The target is a bacterial HTH arsR-type domain-containing protein.

Target sequence: MRLLADPTRIKILWALLQCETSVACLAGVVGAAPAAVSQHLGKLRLAGLVESRRVGSYIYYTAESPRVRALLAEALNQSQFIQQVAGRQS

Starting nanobody, numbered sequentially along the chain: QVQLQESGGGLVQPGGSLRLSCAASGFTLSIANMSWVRQAPGEGREWVSVIAGFSGDTYYVDSVKGRFTIARDNVKNTLYLLMDSLKSDDTAVYYCAKTFRPFELSENDYWGQGTQVTVSS

Computed backbone of the complex, before any changes:
């Protein structure tokens, strides 16, 4: 199961590394419905990559920073390696 | 390197107005949660206003609602606090802060040096 195969989850994790934020804000950042963002966050939370905190009537999310940074770095290495092996030069 | 520099404080009479500025460098202000925080003599630090990263939603402590306005200029990378109808209770050192979590203050946040606001009759 590849949690970072979905570009939307990559955007969510990147935003959460910048600051703690809400589902509504993330929906705007990734260009998706709040319900879709909530489903992504649910999967990321089960994977231990994000945590939630209630503030009044809102729920805010933060990334588990060391693990998330490691996953994003690994995904970028794999992407660069695949692109290099594909050998496309114009 | 994150750097924050406040300015615009001073001495004003009750009912007066001030505009505080905070020049930010080393990061993009529009994707950070930014706060104004104040500390009155002998008191702890109190968050005053927050502008959320990305959305730009604004929040205020109840004692300043309707009197203070937080704003940001993303081109100048500068945060503002417009302070109207000032009261003696507003006397404090005002700090600009890059606060990761809204409404919570952490020693791990980034802080400016502060600017003094004094409201005296």
């Amino acid at each position: 199961m590849r949690l970072l195969a979905d570009p939307t989850r990559i955007k969510i994790l990147w935003a959460l590394l910048q600051c703690e934020t809400s589902v509504a804000c993330l929906a705007g950042v990734v260009g998706a419905a709040p319900a879709a963002v909530s489903q992504h966050l649910g999967k990321l939370r089960l994977a231990g990559l994000v945590e939630s905190r209630r503030v009044g009537s809102y729920i805010y999310y933060t990334a588990e920073s060391p693990r998330v940074r490691a996953l994003l770095a690994e995904a970028l290495n794999q992407s660069q390696f695949i692109q290099q092996v594909a050998g496309r030069q114009s | 390197q994150v750097q924050l520099q406040e300015s615009g404080g001073g001495l004003v009479q009750p009912g007066g107005s001030l505009r505080l500025s905070c020049a930010a460098s080393g990061f993009t202000l529009s994707i950070a949660n930014m706060s104004w925080v104040r500390q009155a003599p002998g008191e702890g630090r109190e968050w005053v206003s927050v502008i959320a990263g990305f959305s730009g939603d604004t929040y205020y402590v109840d004692s300043v609602k309707g009197r203070f306005t937080i704003a940001r200029d993303n081109v100048k990378n500068t945060l503002y606090l417009l302070m109207d109808s000032l009261k003696s209770d507003d006397t404090a050192v005002y700090y600009c802060a890059k606060t990761f979590r809204p409404f919570e203050l952490s020693e791990n946040d980034y802080w400016g040096q502060g600017t003094q606001v004094t409201v005296s009759s």

All structures and binding outcomes described here are computed predictions, not measurements.

The first variant swaps Phe100 to Pro in the binder's CDR3 loop. Phe100 lies against the target's Gln18, Cys19 and Glu20, and its backbone forms a hydrogen bond with that of Glu20. Predicted affinity is lower than for the starting design, which remains the incumbent, meaning the best design so far. The variant cannot be placed reliably on the target, so its contacts are unknown. Proline removes both the aromatic ring and the backbone NH, and either loss could matter.

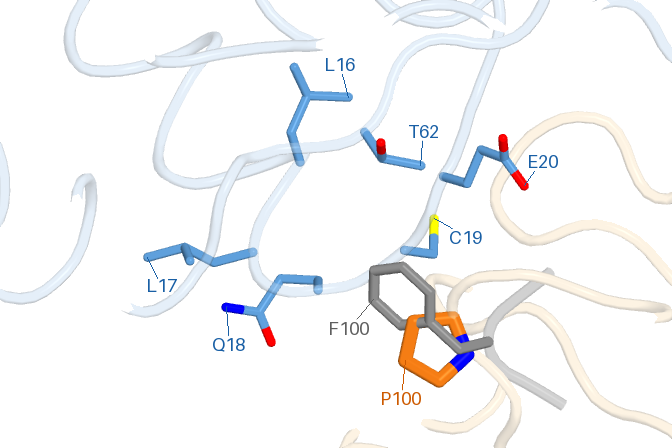
Phe100 to Pro near target residues Gln18, Cys19 and Glu20, with the old side chain in gray, the new one in orange and the target's residues in blue. Only one of the repeated predictions is pictured each time, with dashes for its possible hydrogen bonds; a bond that most other predictions lack is treated as absent in the text.

Phe100 to Ile replaces the same ring, which lies along target residues Gln18 to Glu20, with a branched aliphatic group. Predicted affinity decreases, and no dependable binding geometry emerges. Isoleucine is hydrophobic and retains the backbone NH, which suggests that these properties are insufficient without the flat surface of a ring.

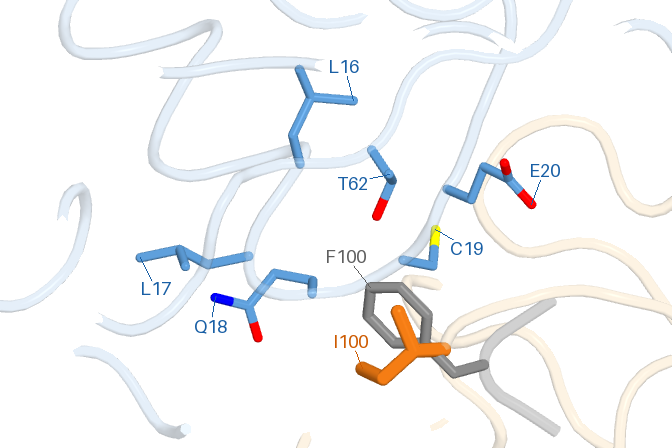
Phe100 to Ile, shown with the target's Leu16 to Glu20 stretch and Thr62.

In CDR1, Asn33 to Ile alters a residue that touches the target's Cys19 and hydrogen-bonds to the backbone of its Glu20. This variant has lower predicted affinity than the incumbent, and its position on the target is uncertain. Isoleucine is close to asparagine in size but lacks the amide, so loss of the hydrogen bond is a plausible cause.

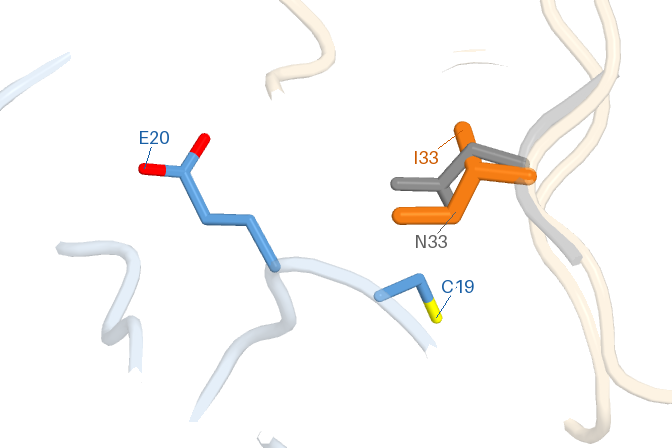
Asn33 to Ile, overlaid on the earlier design's pose beside target residues Cys19 and Glu20.

The next swap is Arg101 to Asn in CDR3. Arg101 forms a salt bridge with the target's Glu20, but also lies against the like-charged target residue Arg53. Predicted affinity decreases, and the new contacts cannot be assigned. A short, neutral side chain cannot form a salt bridge, a cost that may outweigh any relief from repulsion.

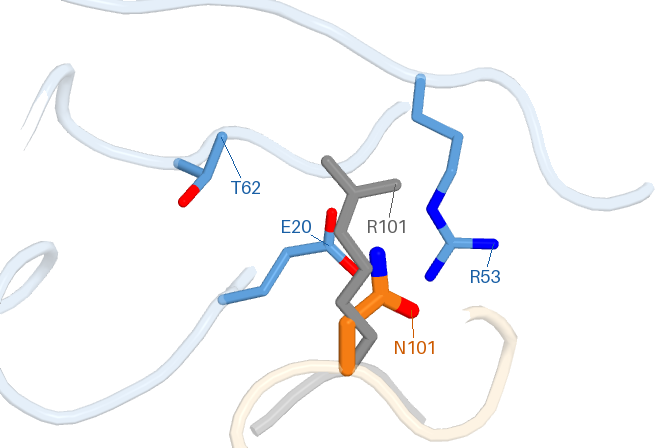
Arg101 to Asn among the target's Glu20, Arg53 and Thr62.

Ile31 to Arg puts a long, charged side chain in CDR1, where isoleucine rests against the target's Gln18. The result is lower predicted affinity, without a well-defined complex. A compact nonpolar residue may suit this spot better, although the modest original contact does not clearly explain the result.

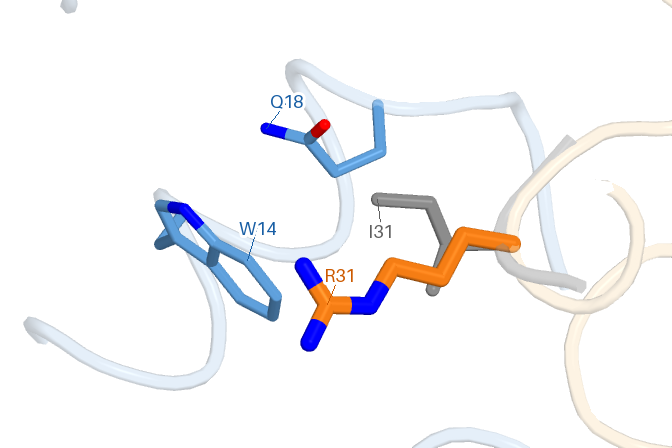
Ile31 to Arg next to Trp14 and Gln18 of the target.

Asn33 to Trp introduces a bulky ring system in place of the small CDR1 amide that meets the target's Cys19 and the backbone of Glu20. Predicted affinity is lower, and how this variant would sit is unresolved. Taken with the isoleucine swap, this suggests that the position needs a small polar group able to approach the target's backbone.

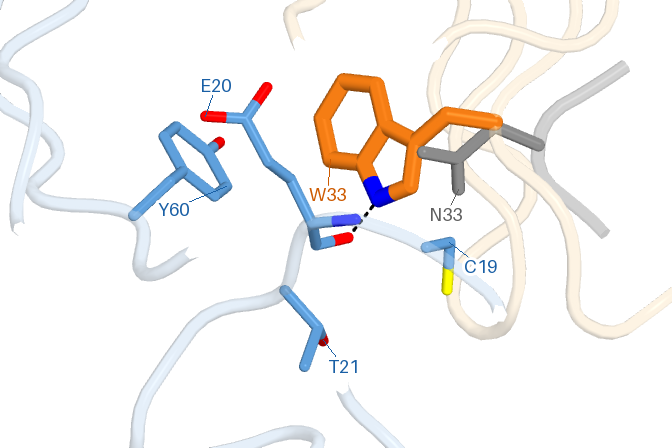
Asn33 to Trp with target residues Cys19, Glu20, Thr21 and Tyr60.

In CDR2, Phe54 to His changes a ring that nestles among the target's Trp14, Ala15, Gln18, Cys19, Cys25 and Val29. Predicted affinity decreases relative to the incumbent. The modelled complex is too uncertain to inspect, but this mostly helical patch is largely nonpolar, and the smaller, more polar imidazole probably gains less from burial there.

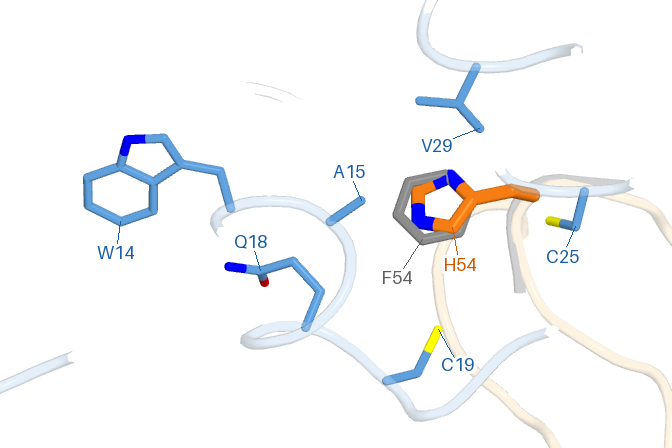
Phe54 to His surrounded by the target's Trp14, Ala15, Gln18, Cys19, Cys25 and Val29.

Arg101 to Gln places a neutral amide at the CDR3 position that pairs with the target's Glu20 and borders its Arg53. Predicted affinity is lower, with no trustworthy placement of the binder. Glutamine reaches farther than asparagine, yet both fall short of arginine, which points to the positive charge as a likely missing feature.

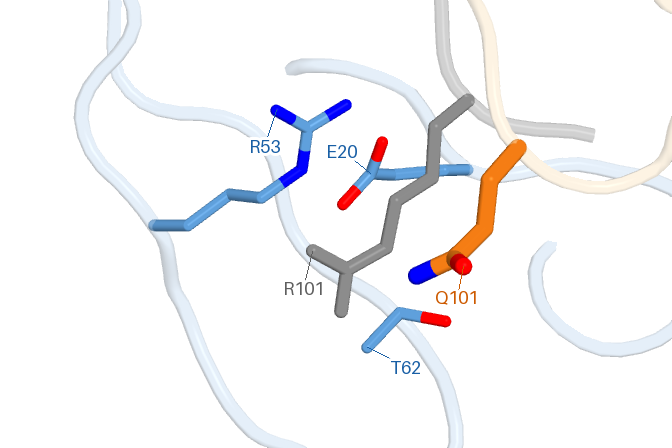
Arg101 to Gln, drawn alongside target residues Glu20, Arg53 and Thr62.

Farther along CDR3, Phe103 to Asn replaces a ring that contacts Val55 and Tyr60 on the target's strands. With this swap, predicted affinity decreases and the binding arrangement becomes unclear. A small polar amide is presumably a poor substitute for phenylalanine in covering neighbouring aliphatic and aromatic side chains.

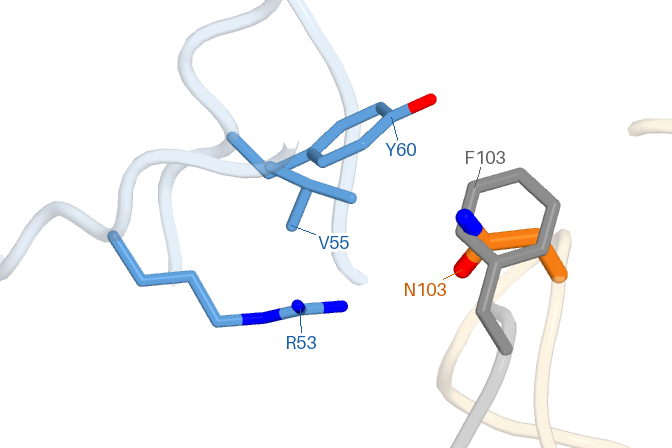
Phe103 to Asn near the target's Arg53, Val55 and Tyr60.

Phe54 to Tyr adds a hydroxyl to the CDR2 ring seated in the target patch that includes Trp14, Ala15, Cys25 and Val29. The variant's predicted affinity is lower than that of the starting design, and its contacts cannot be read with confidence. The hydroxyl may crowd the site or be buried without a partner. Both this result and the histidine result are consistent with a preference for a wholly nonpolar ring.

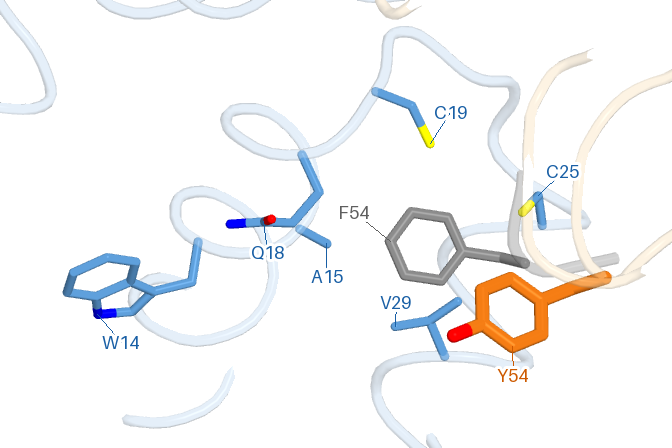
Phe54 to Tyr amid target residues Trp14, Ala15, Gln18, Cys19, Cys25 and Val29.

Phe100 to Tyr makes the same chemical change in CDR3, on the ring that lies along the target's Gln18, Cys19 and Glu20. Predicted affinity is much higher, and this variant becomes the incumbent, so Tyr100 is carried forward. Tyrosine keeps the earlier contacts, including the backbone pairing with Glu20. It also touches the target's Thr62 and forms hydrogen bonds to the target backbone at Leu16 and Ala63. The gain probably comes from the hydroxyl finding polar partners while the ring stays seated. The contrast with binder position 54 suggests that the value of a hydroxyl depends on what lies at the tip of the ring.

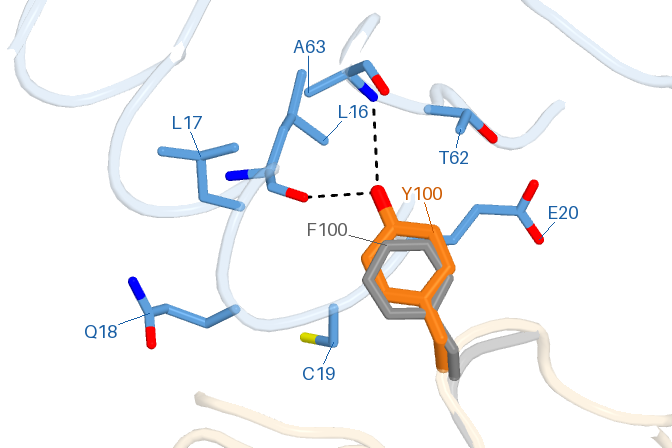
Phe100 to Tyr with the target's Leu16 to Glu20 stretch, Thr62 and Ala63.

Tyr100 to Leu substitutes an aliphatic side chain for the residue that now bridges the target backbone at Leu16 and Ala63 and lies against Gln18 to Glu20. Predicted affinity decreases sharply from the new incumbent, and no credible bound arrangement is found. Leucine offers neither the ring nor the hydroxyl, and the result agrees with the earlier indication that hydrophobicity alone is not enough here.

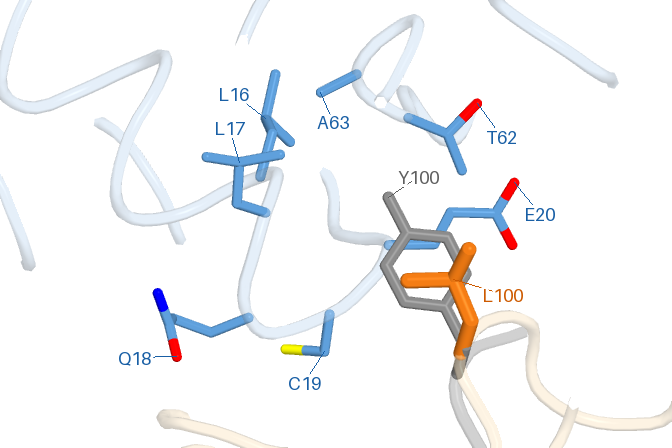
Tyr100 to Leu beside target residues including Leu16, Gln18, Glu20 and Ala63.

Arg101 to Asn is next tested with Tyr100 in place, again removing the arginine that contacts the target's Glu20 and Arg53. Predicted affinity is far lower than the incumbent's, and the binder has no settled position. The extra hydrogen bonds from the neighbouring tyrosine apparently do not make the charged side chain dispensable.

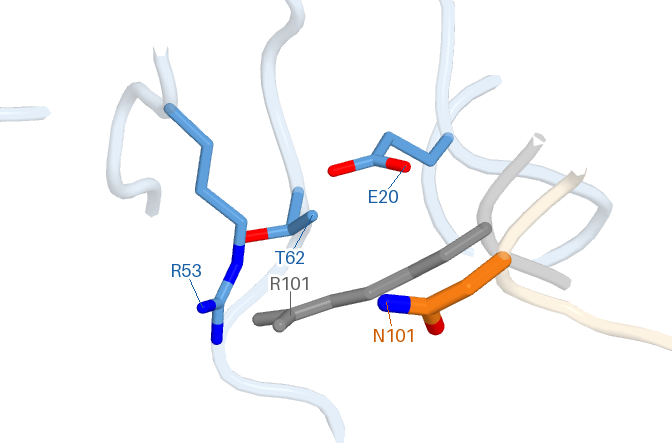
Arg101 to Asn in the vicinity of the target's Glu20, Arg53 and Thr62.

Arg101 to Trp exchanges the salt bridge to the target's Glu20 for a large aromatic side chain close to the target's Arg53. A large decrease in predicted affinity follows, leaving the interface undefined. An indole can in principle stack against an arginine, but nothing here indicates that such stacking makes up for the lost charge.

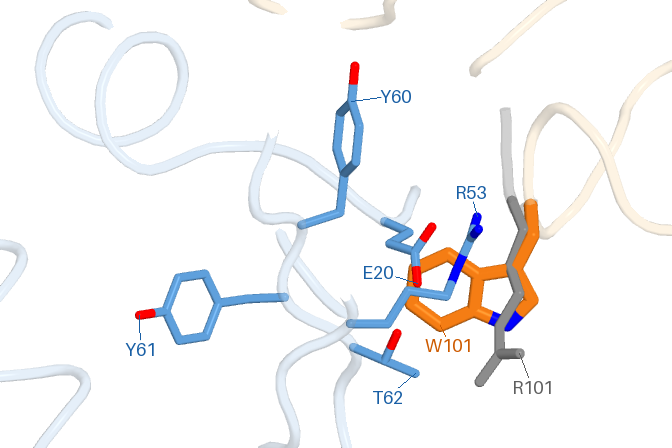
Arg101 to Trp, superimposed on the earlier design's pose with target residues Glu20, Arg53, Tyr60, Tyr61 and Thr62.

Arg101 to Tyr offers a smaller ring and a hydroxyl where arginine meets the target's Glu20 and Arg53. Predicted affinity is much lower, and the new contacts remain undetermined. Neither amides nor aromatic rings stand in for Arg101, so the simplest inference is that this position favors a long, flexible cation able to reach an acidic target residue.

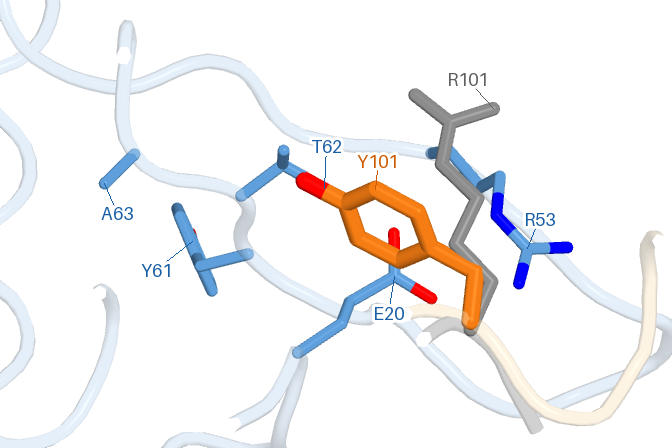
Arg101 to Tyr, laid onto the earlier design's pose near the target's Glu20, Arg53, Tyr61, Thr62 and Ala63.

Pro102 to Ile changes the adjacent CDR3 residue, which touches the target's Glu20 and Tyr60 and hydrogen-bonds through its backbone to the target's Arg53. Predicted affinity increases, and this variant becomes the incumbent. Ile102 keeps the contact with Tyr60, while its backbone now bonds to Glu20 instead of Arg53. Unlike proline, isoleucine has a backbone NH to donate, which may account for the gain. The binder's Arg101 loses its salt bridge with Glu20, although it still touches that residue and now pairs with the target's Glu64. Its charge therefore seems to remain useful with a different partner.

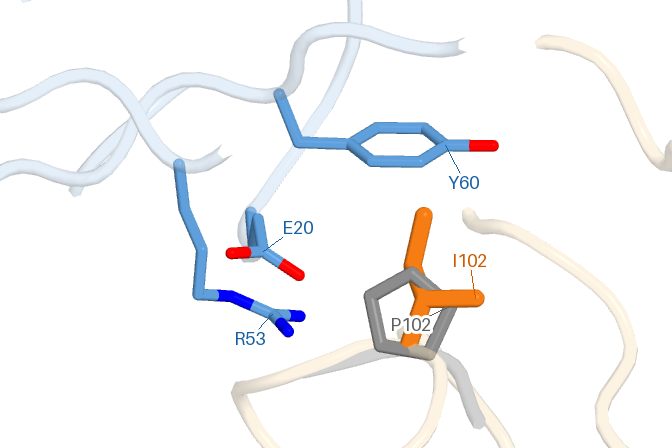
Pro102 to Ile with Glu20, Arg53 and Tyr60 of the target.

The best design overall combines Phe100 to Tyr with Pro102 to Ile. Its predicted affinity is much higher than that of the starting nanobody, and its interface is modelled with moderate confidence.

Final sequence: QVQLQESGGGLVQPGGSLRLSCAASGFTLSIANMSWVRQAPGEGREWVSVIAGFSGDTYYVDSVKGRFTIARDNVKNTLYLLMDSLKSDDTAVYYCAKTYRIFELSENDYWGQGTQVTVSS

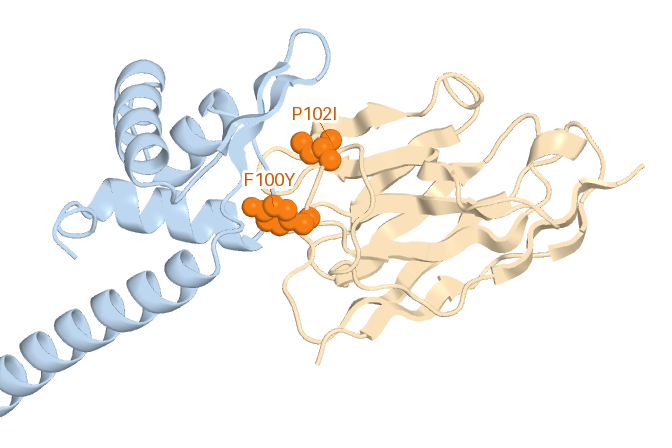
The whole final complex, with the target in pale blue, the binder in pale orange and the changed side chains, Tyr100 and Ile102, as orange spheres.

Against this target, the predictions favor a binder whose CDR3 combines aromatic packing with hydrogen bonds around the target's Cys19 and Glu20 loop. Binder position 100 does best with tyrosine, whose ring lies along that loop within hydrogen-bonding reach of the target backbone at Leu16 and Ala63. Position 101 favors arginine, with the target's Glu20 or Glu64 as its partner. Position 102 favors isoleucine over proline, probably because it offers a free backbone NH while still covering the target's Tyr60.

Elsewhere on the binder, the predictions favor phenylalanine at position 54 for the nonpolar helical patch, phenylalanine at 103 for the target's Val55 and Tyr60, a small hydrogen-bonding asparagine at 33, and isoleucine over arginine at 31. The binder's Ser55 touches the target's Cys25 and its Glu104 forms a salt bridge with the target's Arg53, but neither is varied, so their importance is untested. The swaps to avoid, on these predictions, are nonaromatic residues at 100, neutral residues at 101, more polar side chains at 54 or 103, and hydrophobic or bulky ones at 33.